# Nanobody variants against a CHAP domain-containing protein

The starting design was a 115-residue nanobody modelled against a CHAP domain-containing protein from Denitrobaculum tricleocarpae, possibly a single domain of it. Every structure here, and every gain, loss or tie, was estimated by computation rather than measured.

Target: MKPAIHTGKRSLQCVPYAREVSSIGIRGDAWTWWRSAKGRYARGHTPEVGAVLVLSKTKRLRYGHLAVVAEVLNDREVLVHQANWLNRGRIHRYTPVVDVSPNNDWSSVRVWYTPGQKYGKRAYKVSGFIYPDTLEAKR

Starting nanobody: EVQLVESGGGLVQTGDSLRLSCAASGSTFRIHYAAWFRQAPGKQRELVARVMGKNFKDYADFAKVRFTISRDTAKQTVYLQMSSLRPEDTAVYYCAVYYRRRFYWGQGTQVTVSS

The predicted pose of the binder on its target:
């Protein structure tokens, strides 16, 4: 399957969009979702379809960022659904994200830059992945 | 283990409608991602439609107008409503569910559309 970025016409922030596309009902700024998920949802450092990728808060990403994993392509590449990734609230579906961490632990990623048709140059720190299954609902 | 059983296929005429169902059983879980695929003789399996999360839906181009995917979380069932069927829709239709890093597949249900 070839990744194809699809741009919607609606404008949304990454948090409400992640709630819309995922089964994860956390609220608050994007970077806080990692901590807020503890004890509520399973968390980990490996991508799965339907999981929320949490980018950490940094100077350049003041609120962090959320994207929902749509497909896992290989051990270092996924496609995500996200909103407001450097695009004034636009929704981009099936956006490539690549793990650039030295040990393939998904701690650092680059995100596809659609206008340039290539991965963006900046690496972003990752908190981890929040999985849609709740800990209290699981057996 | 998750088990999926498709139903609702059959032989119909061009222009007819069919509703396919995919019932999930085998463990207690919530369907977070589900999809319908189809495979015609001599062709590769291809995506028809998918649902994810609360309200994300996506369709192959041939299905966007004529097919609707939906789910009933209480029944753990995924549906594919097909309308305006054409002979080229003839295929085995497969339901797939993604759960804990794995896709689970049904055995398929045959849809045959005569002219």
């Amino acid at each position: 399957m070839k990744p194809a970025i699809h741009t919607g016409k609606r404008s949304l922030q990454c948090v409400p969009y992640a709630r819309e596309v995922s089964s994860i009902g956390i609220r608050g700024d994007a970077w806080t979702w990692w901590r807020s998920a503890k004890g509520r949802y399973a968390r980990g450092h490996t991508p799965e379809v339907g999981a929320v990728l949490v980018l950490s808060k940094t100077k350049r990403l003041r609120y962090g960022h959320l994207a929902v994993v749509a497909e896992v392509l290989n051990d270092r590449e996924v496609l995500v659904h996200q909103a407001n990734w450097l695009n004034r609230g636009r929704i981009h579906r099936y956006t490539p994200v690549v793990d650039v961490s030295p040990n393939n632990d998904w701690s650092s990623v680059r995100v596809w830059y659609t206008p340039g048709q290539k991965y963006g140059k900046r690496a972003y720190k990752v908190s981890g992945f929040i999985y849609p299954d709740t800990l209290e609902a699981k057996r | 283990e998750v088990q999926l059983v498709e139903s609702g296929g059959g032989l119909v005429q061009t222009g007819d409608s069919l509703r396919l169902s995919c019932a999930a059983s085998g463990s207690t879980f919530r369907i977070h991602y589900a999809a319908w695929f189809r495979q015609a003789p001599g062709k590769q399996r291809e995506l028809v439609a998918r649902v994810m999360g609360k309200n994300f839906k996506d369709y192959a181009d041939f299905a966007k107008v004529r097919f609707t995917i939906s789910r009933d979380t209480a029944k753990q069932t995924v549906y594919l409503q097909m309308s305006s069927l054409r002979p080229e829709d003839t295929a085995v239709y497969y339901c797939a569910v993604y759960y804990r890093r794995r896709f689970y597949w049904g055995q398929g249900t045959q849809v045959t559309v005569s002219s």

Numbering is sequential along each chain, not by an antibody scheme. The nanobody's CDR2 lay against the target's strand residues A70, H81, R93 and Y94 and its E20–S22 stretch. In CDR1, H32 hydrogen-bonded to target S23 and D133, and Y33 rested on target V49. CDR3 met the target loop around E48 and V49.

All mutations were in the nanobody. Each variant was built on and compared with the best design so far, called the reference.

## D58N

D58 in CDR2 formed a salt bridge with target R93 and hydrogen-bonded to target Y94. With asparagine there, predicted binding was greatly reduced, and no reliable pose emerged. Asparagine keeps the size but drops the charge, so the carboxylate probably helped anchor this design.

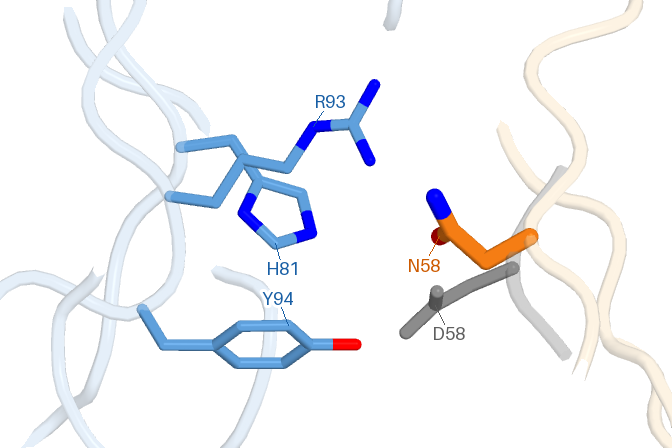
D58N near target H81, R93 and Y94, with the old side chain gray, the new one orange and target residues blue. These views use one predicted model apiece and draw its polar contacts as dashes; the text goes by what most predictions agree on, which may be fewer bonds.

## F56V and Y99R

F56 in CDR2 lay against target V21, H81 and R93, while Y99 in CDR3 had no lasting contact. The pair gave a predicted loss. V56 reached only target V21, and R99 grazed target D133. CDR2 traded its backbone bonds with target E20 and S22 for bonds with S23 and R93. Valine may be too small to replace the ring, though neither mutation was tested alone.

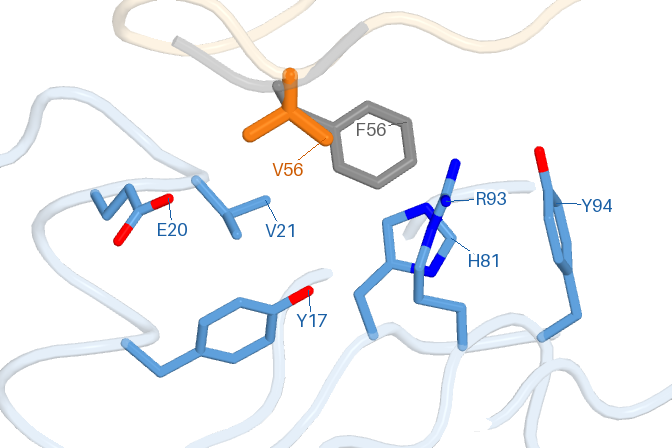
F56V among target V21, H81, R93 and Y94.

## K54E and R100D

K54 in CDR2 bonded backbone to backbone with target S22, and R100 in CDR3 brushed target K138. Predicted affinity fell sharply, and the nanobody could not be placed with confidence. Both mutations reversed a positive charge, so repulsion from acidic target residues such as E20 and E48 is plausible.

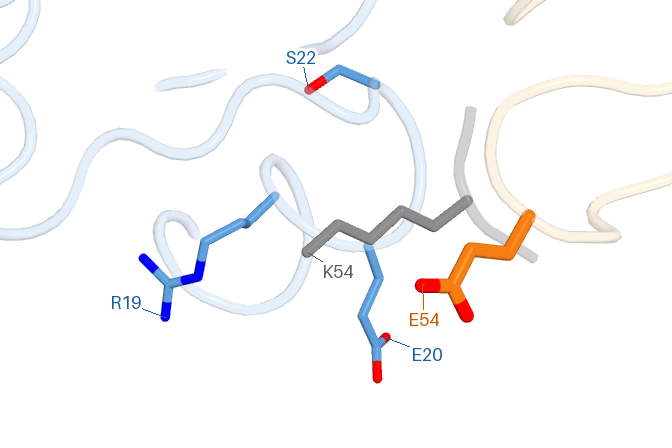
K54E beside target R19, E20 and S22.

## A34V and M52L

A34 in CDR1 made no steady contact, whereas M52 in CDR2 sat against target A70 and H81. The predicted effect was strongly negative, with no trustworthy pose. Valine might have crowded the nanobody's own fold, or leucine might have fitted the target poorly.

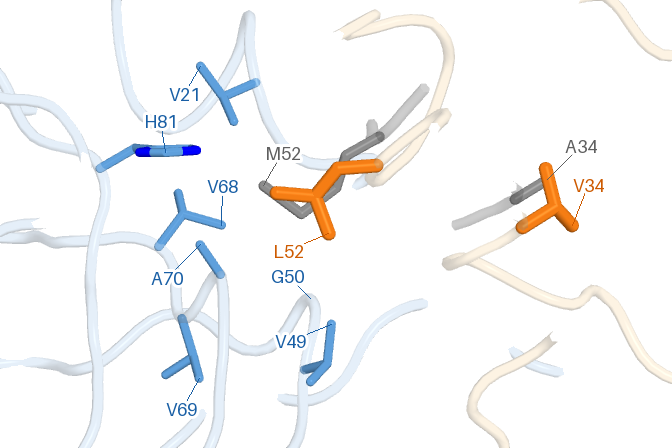
M52L and A34V, with target V21, V49, A70 and H81.

## M52L and F56V

These mutations replaced the CDR2 side chains covering target V21, A70, H81 and R93. Predicted affinity was lower. L52 touched target V21 and A70, and V56 touched V21 and H81. The nanobody gained hydrogen bonds to target R93 and Y94 but lost those to E20, S22 and S23. Both variants containing F56V lost the same bonds, suggesting that the ring helped position the loop.

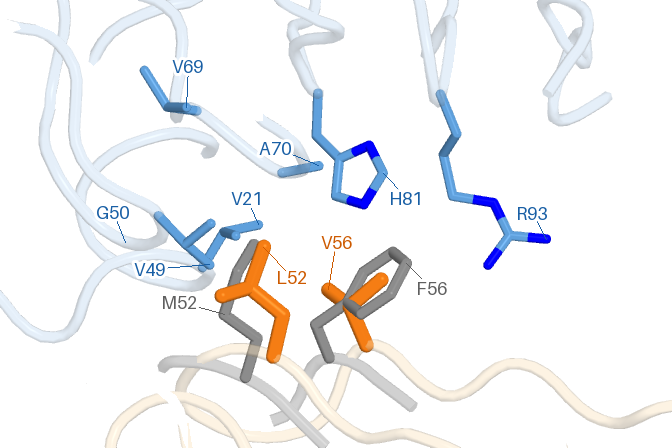
M52L and F56V against target V21, A70, H81 and R93.

## Y99Q and R100E

In CDR3, Y99 had no persistent partner and R100 only skimmed target K138. Predicted binding was reduced. Q99 lightly touched target T134, and E100 formed no lasting contact. The contacts explain little, although an acid at 100 may be unwelcome near target E48.

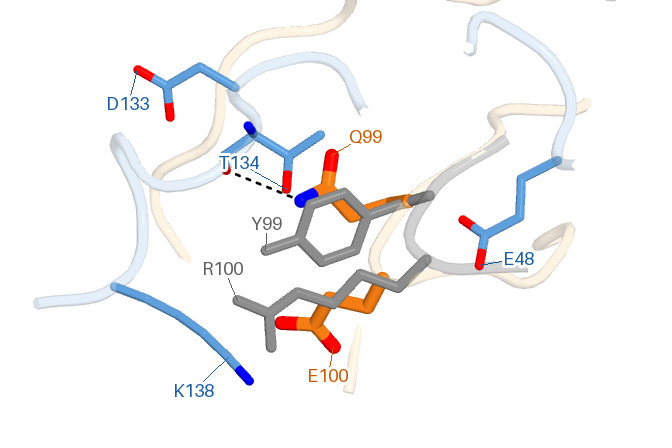
Y99Q and R100E near target E48, D133, T134 and K138.

## N55L

N55 in CDR2 rested on target E20 and shared a backbone hydrogen bond with it. With leucine, predicted affinity fell. L55 still touched target E20, but the backbone bond disappeared, as did the bonds from K54 to target S22 and from H32 to target S23. Leucine may have favored a different loop shape, and it offers a neighboring acid no polar partner.

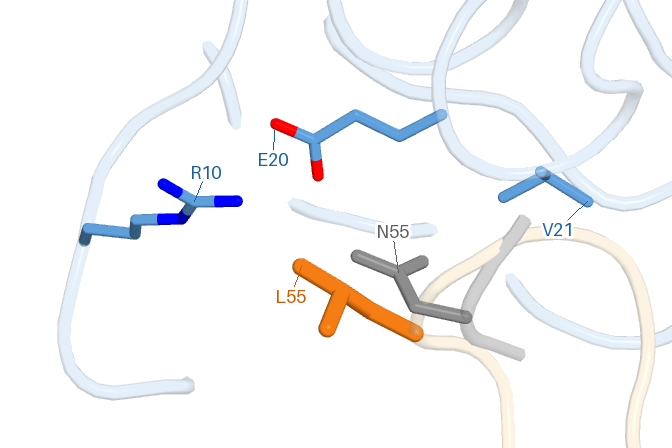
N55L beside target R10, E20 and V21.

## R30Y and R50Y

R30 in CDR1 had no stable contact, and R50 in CDR2 formed a salt bridge with target E71. The result was a predicted gain, and this variant became the reference. Y50 hydrogen-bonded to target H81 and Y94 and lay against the latter, while the Y30 backbone bonded to that of target T134. N55 largely let go of target E20. A ring with a hydroxyl seems well suited to the target's polar aromatic residues, but the two mutations share the credit.

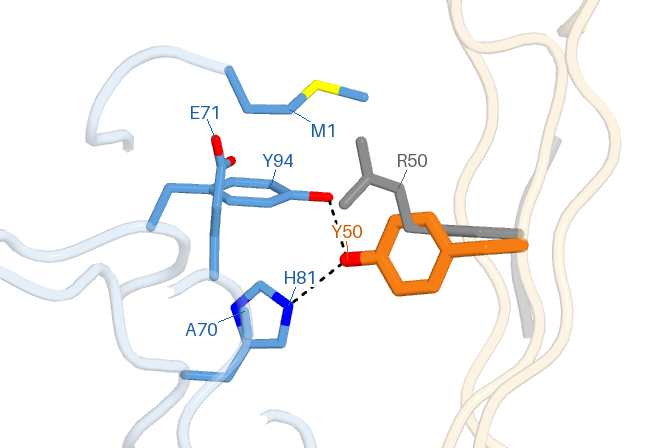
R50Y with target A70, E71, H81 and Y94.

## G53L and F56W

G53 in CDR2 sat just within reach of target V21, S22 and S23, and F56 covered target V21, H81 and R93. A large predicted loss followed, and no dependable pose was found. Both mutations added bulk where there was probably little room, and leucine also lacks glycine's backbone freedom.

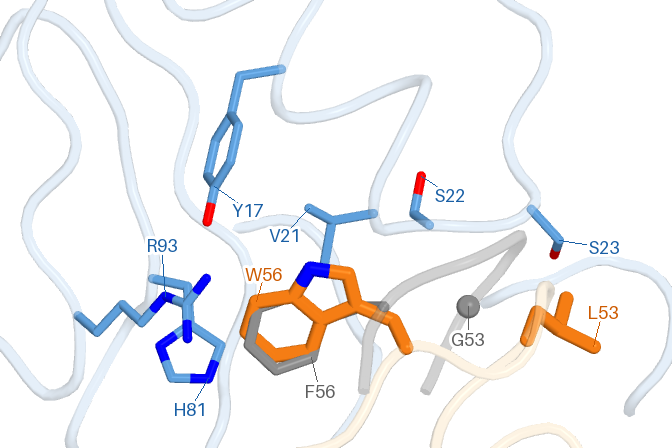
G53L and F56W near target V21, S22, S23, H81 and R93.

## N55R and R101K

N55 now only grazed target E20, while R101 in CDR3 touched target T46 and formed a salt bridge with target E48. Predicted binding was improved, and both mutations were carried into the new reference. The backbones of R55 and K54 bonded to target E20, and K101 stayed against target E48 without the salt bridge. A positive charge near target E20 may have helped, although the new bonds were in the main chain and neither mutation was isolated.

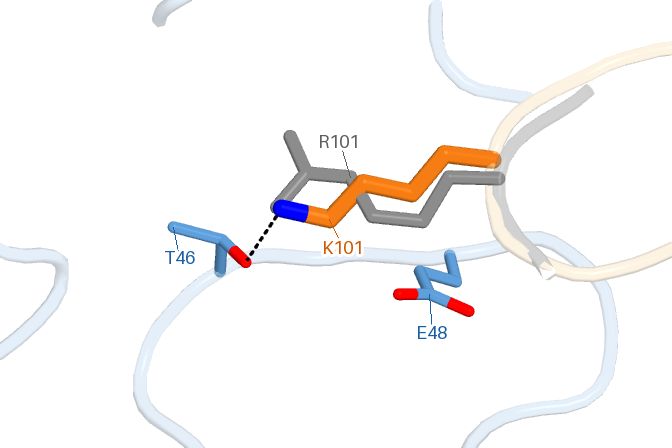
R101K beside target T46 and E48.

## M52L

In this reference, M52 rested on target A70. With leucine as the only change, predicted affinity was lower. L52 kept that contact, but K54 and R55 lost their backbone bonds to target E20. Methionine's flexible, unbranched chain probably let the loop settle more easily, consistent with the earlier variants containing M52L.

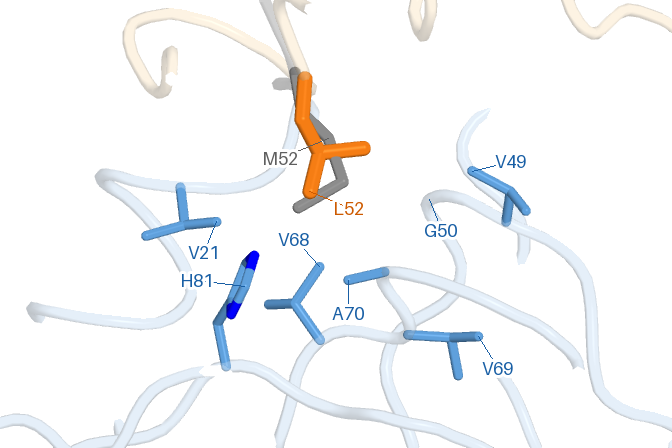
M52L among target V49, G50, V68 and A70.

## M52W and K54H

M52 touched target A70, and K54 lay against target E20, with backbone bonds to target E20 and S22. Predicted affinity dropped steeply, leaving no credible pose. Tryptophan may have been too large, and histidine gave up most of lysine's charge beside an acid. Either could be responsible.

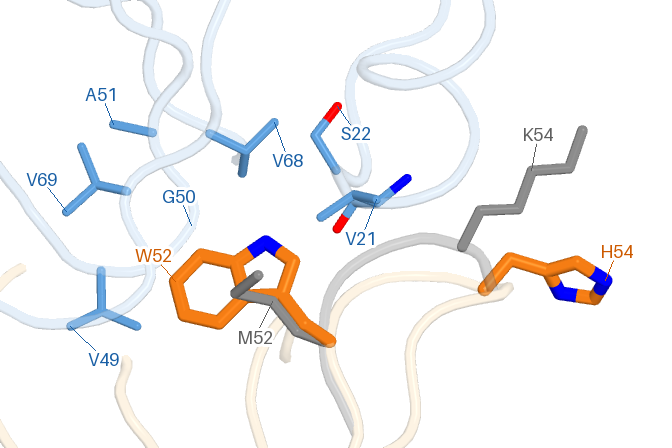
M52W and K54H laid onto the reference pose, with target V21, S22, V49 and V68.

## K101P

K101 in CDR3 leaned on target E48. With proline, predicted affinity rose, and the variant took over as the reference. P101 itself hardly touched target E48, which now formed a salt bridge with R100. F29 and the Y30 backbone engaged target T134, M52 moved from target A70 to V68, and the backbone bonds to target E20 were lost. Proline restricts the backbone, so it may have held CDR3 in a shape that seated the whole nanobody better.

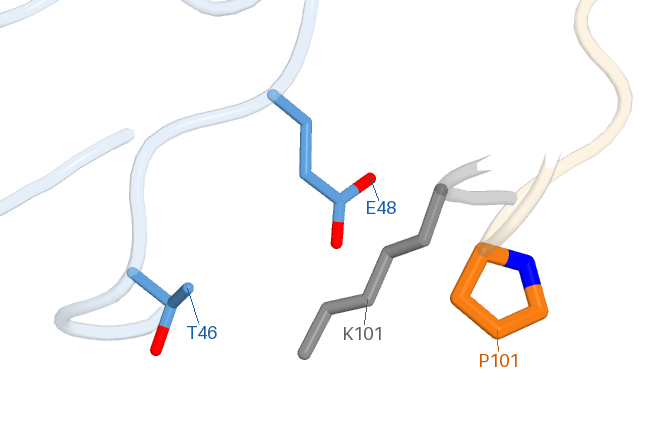
K101P next to target T46 and E48.

## R55G and R100Y

R55 in CDR2 only brushed target E20, whereas R100 in CDR3 lay against target Y131 and was salt-bridged to target E48. Predicted binding was much reduced. G55 made no steady contact, and Y100 touched target E48 without pairing with its charge. F29 left target T134, and M52 slid from target G50 and V68 to V21. The missing salt bridge is a likely cause, though glycine may also have loosened CDR2.

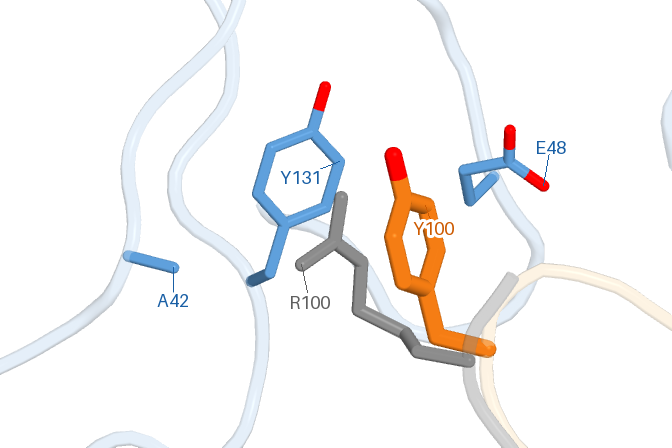
R100Y with target A42, E48 and Y131.

## Y50W

Y50 in CDR2 hydrogen-bonded to target H81 and Y94 and rested on the latter. Tryptophan brought a large predicted loss and left the pose uncertain. It is bulkier and has no hydroxyl, so being aromatic was apparently not enough.

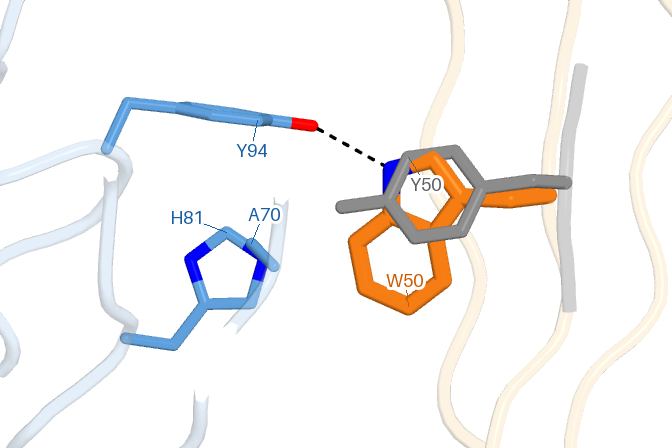
Y50W near target A70, H81 and Y94.

## Y98F

Y98 in CDR3 covered target E48 and V49 and hydrogen-bonded to the former. Predicted binding was essentially unchanged, and the reference kept its tyrosine. F98 retained the packing without the hydrogen bond, suggesting that the hydroxyl added little.

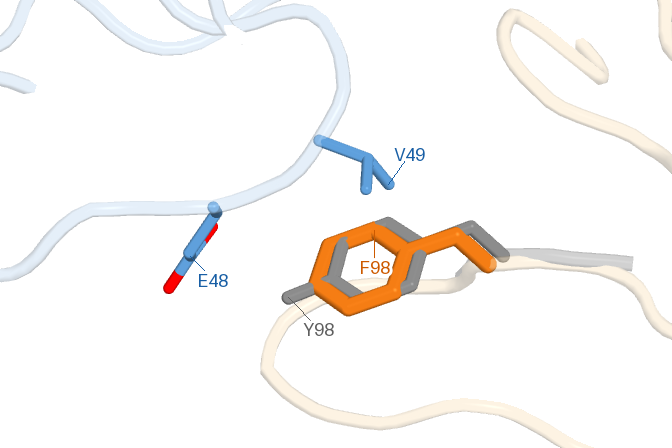
Y98F against target E48 and V49.

## Y50R and R100G

Y50 in CDR2 bonded to target H81 and Y94, and R100 in CDR3 engaged target E48 and Y131. The predicted effect was strongly negative, and the model found no convincing pose. Arginine at 50 had supported a pose in the starting design, but here it came with the removal of the R100 side chain. Weakening two separate anchors at once probably explains the loss.

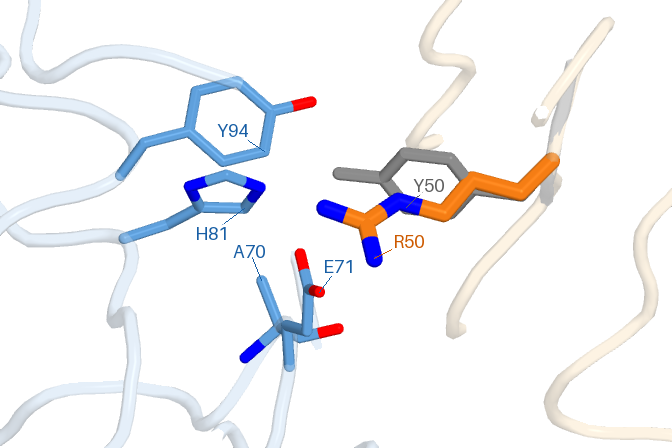
Y50R laid onto the reference pose, with target A70, E71, H81 and Y94.

## The final design

The best design was the K101P variant, which differed from the start by R30Y, R50Y, N55R and R101P. Its predicted affinity was far higher than the starting design's, and its interface was modelled with confidence.

Final nanobody: EVQLVESGGGLVQTGDSLRLSCAASGSTFYIHYAAWFRQAPGKQRELVAYVMGKRFKDYADFAKVRFTISRDTAKQTVYLQMSSLRPEDTAVYYCAVYYRPRFYWGQGTQVTVSS

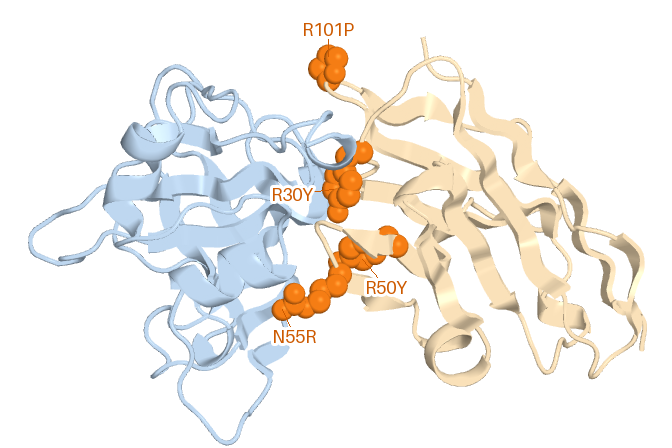
The final complex, with the target pale blue, the nanobody pale orange and the side chains that differ from the start as orange spheres.

## What this target wants from a binder

Against target H81, R93 and Y94, the predictions favored tyrosine at nanobody position 50, phenylalanine at 56 and aspartate at 58, although D58 ended with only its bond to target Y94. They preferred flexible methionine at 52, over target G50 and V68. The best design also had glycine at 53 and basic residues at 54 and 55, near target E20–S23.

At target E48 and V49, the predictions favored an aromatic ring at nanobody position 98, with or without a hydroxyl, arginine at 100 and proline at 101. The nanobody's Y33 and F103 added packing on target V49, while T28, F29, Y30, H32 and Y99 lined the target's P132–K138 stretch.

The single mutations to avoid, each a predicted loss, were Y50W, M52L, N55L and D58N. Evidence from paired mutations was less direct, but it argued against added bulk at 52, 53 or 56, valine at 56, and giving up the positive charge at 54 or 100.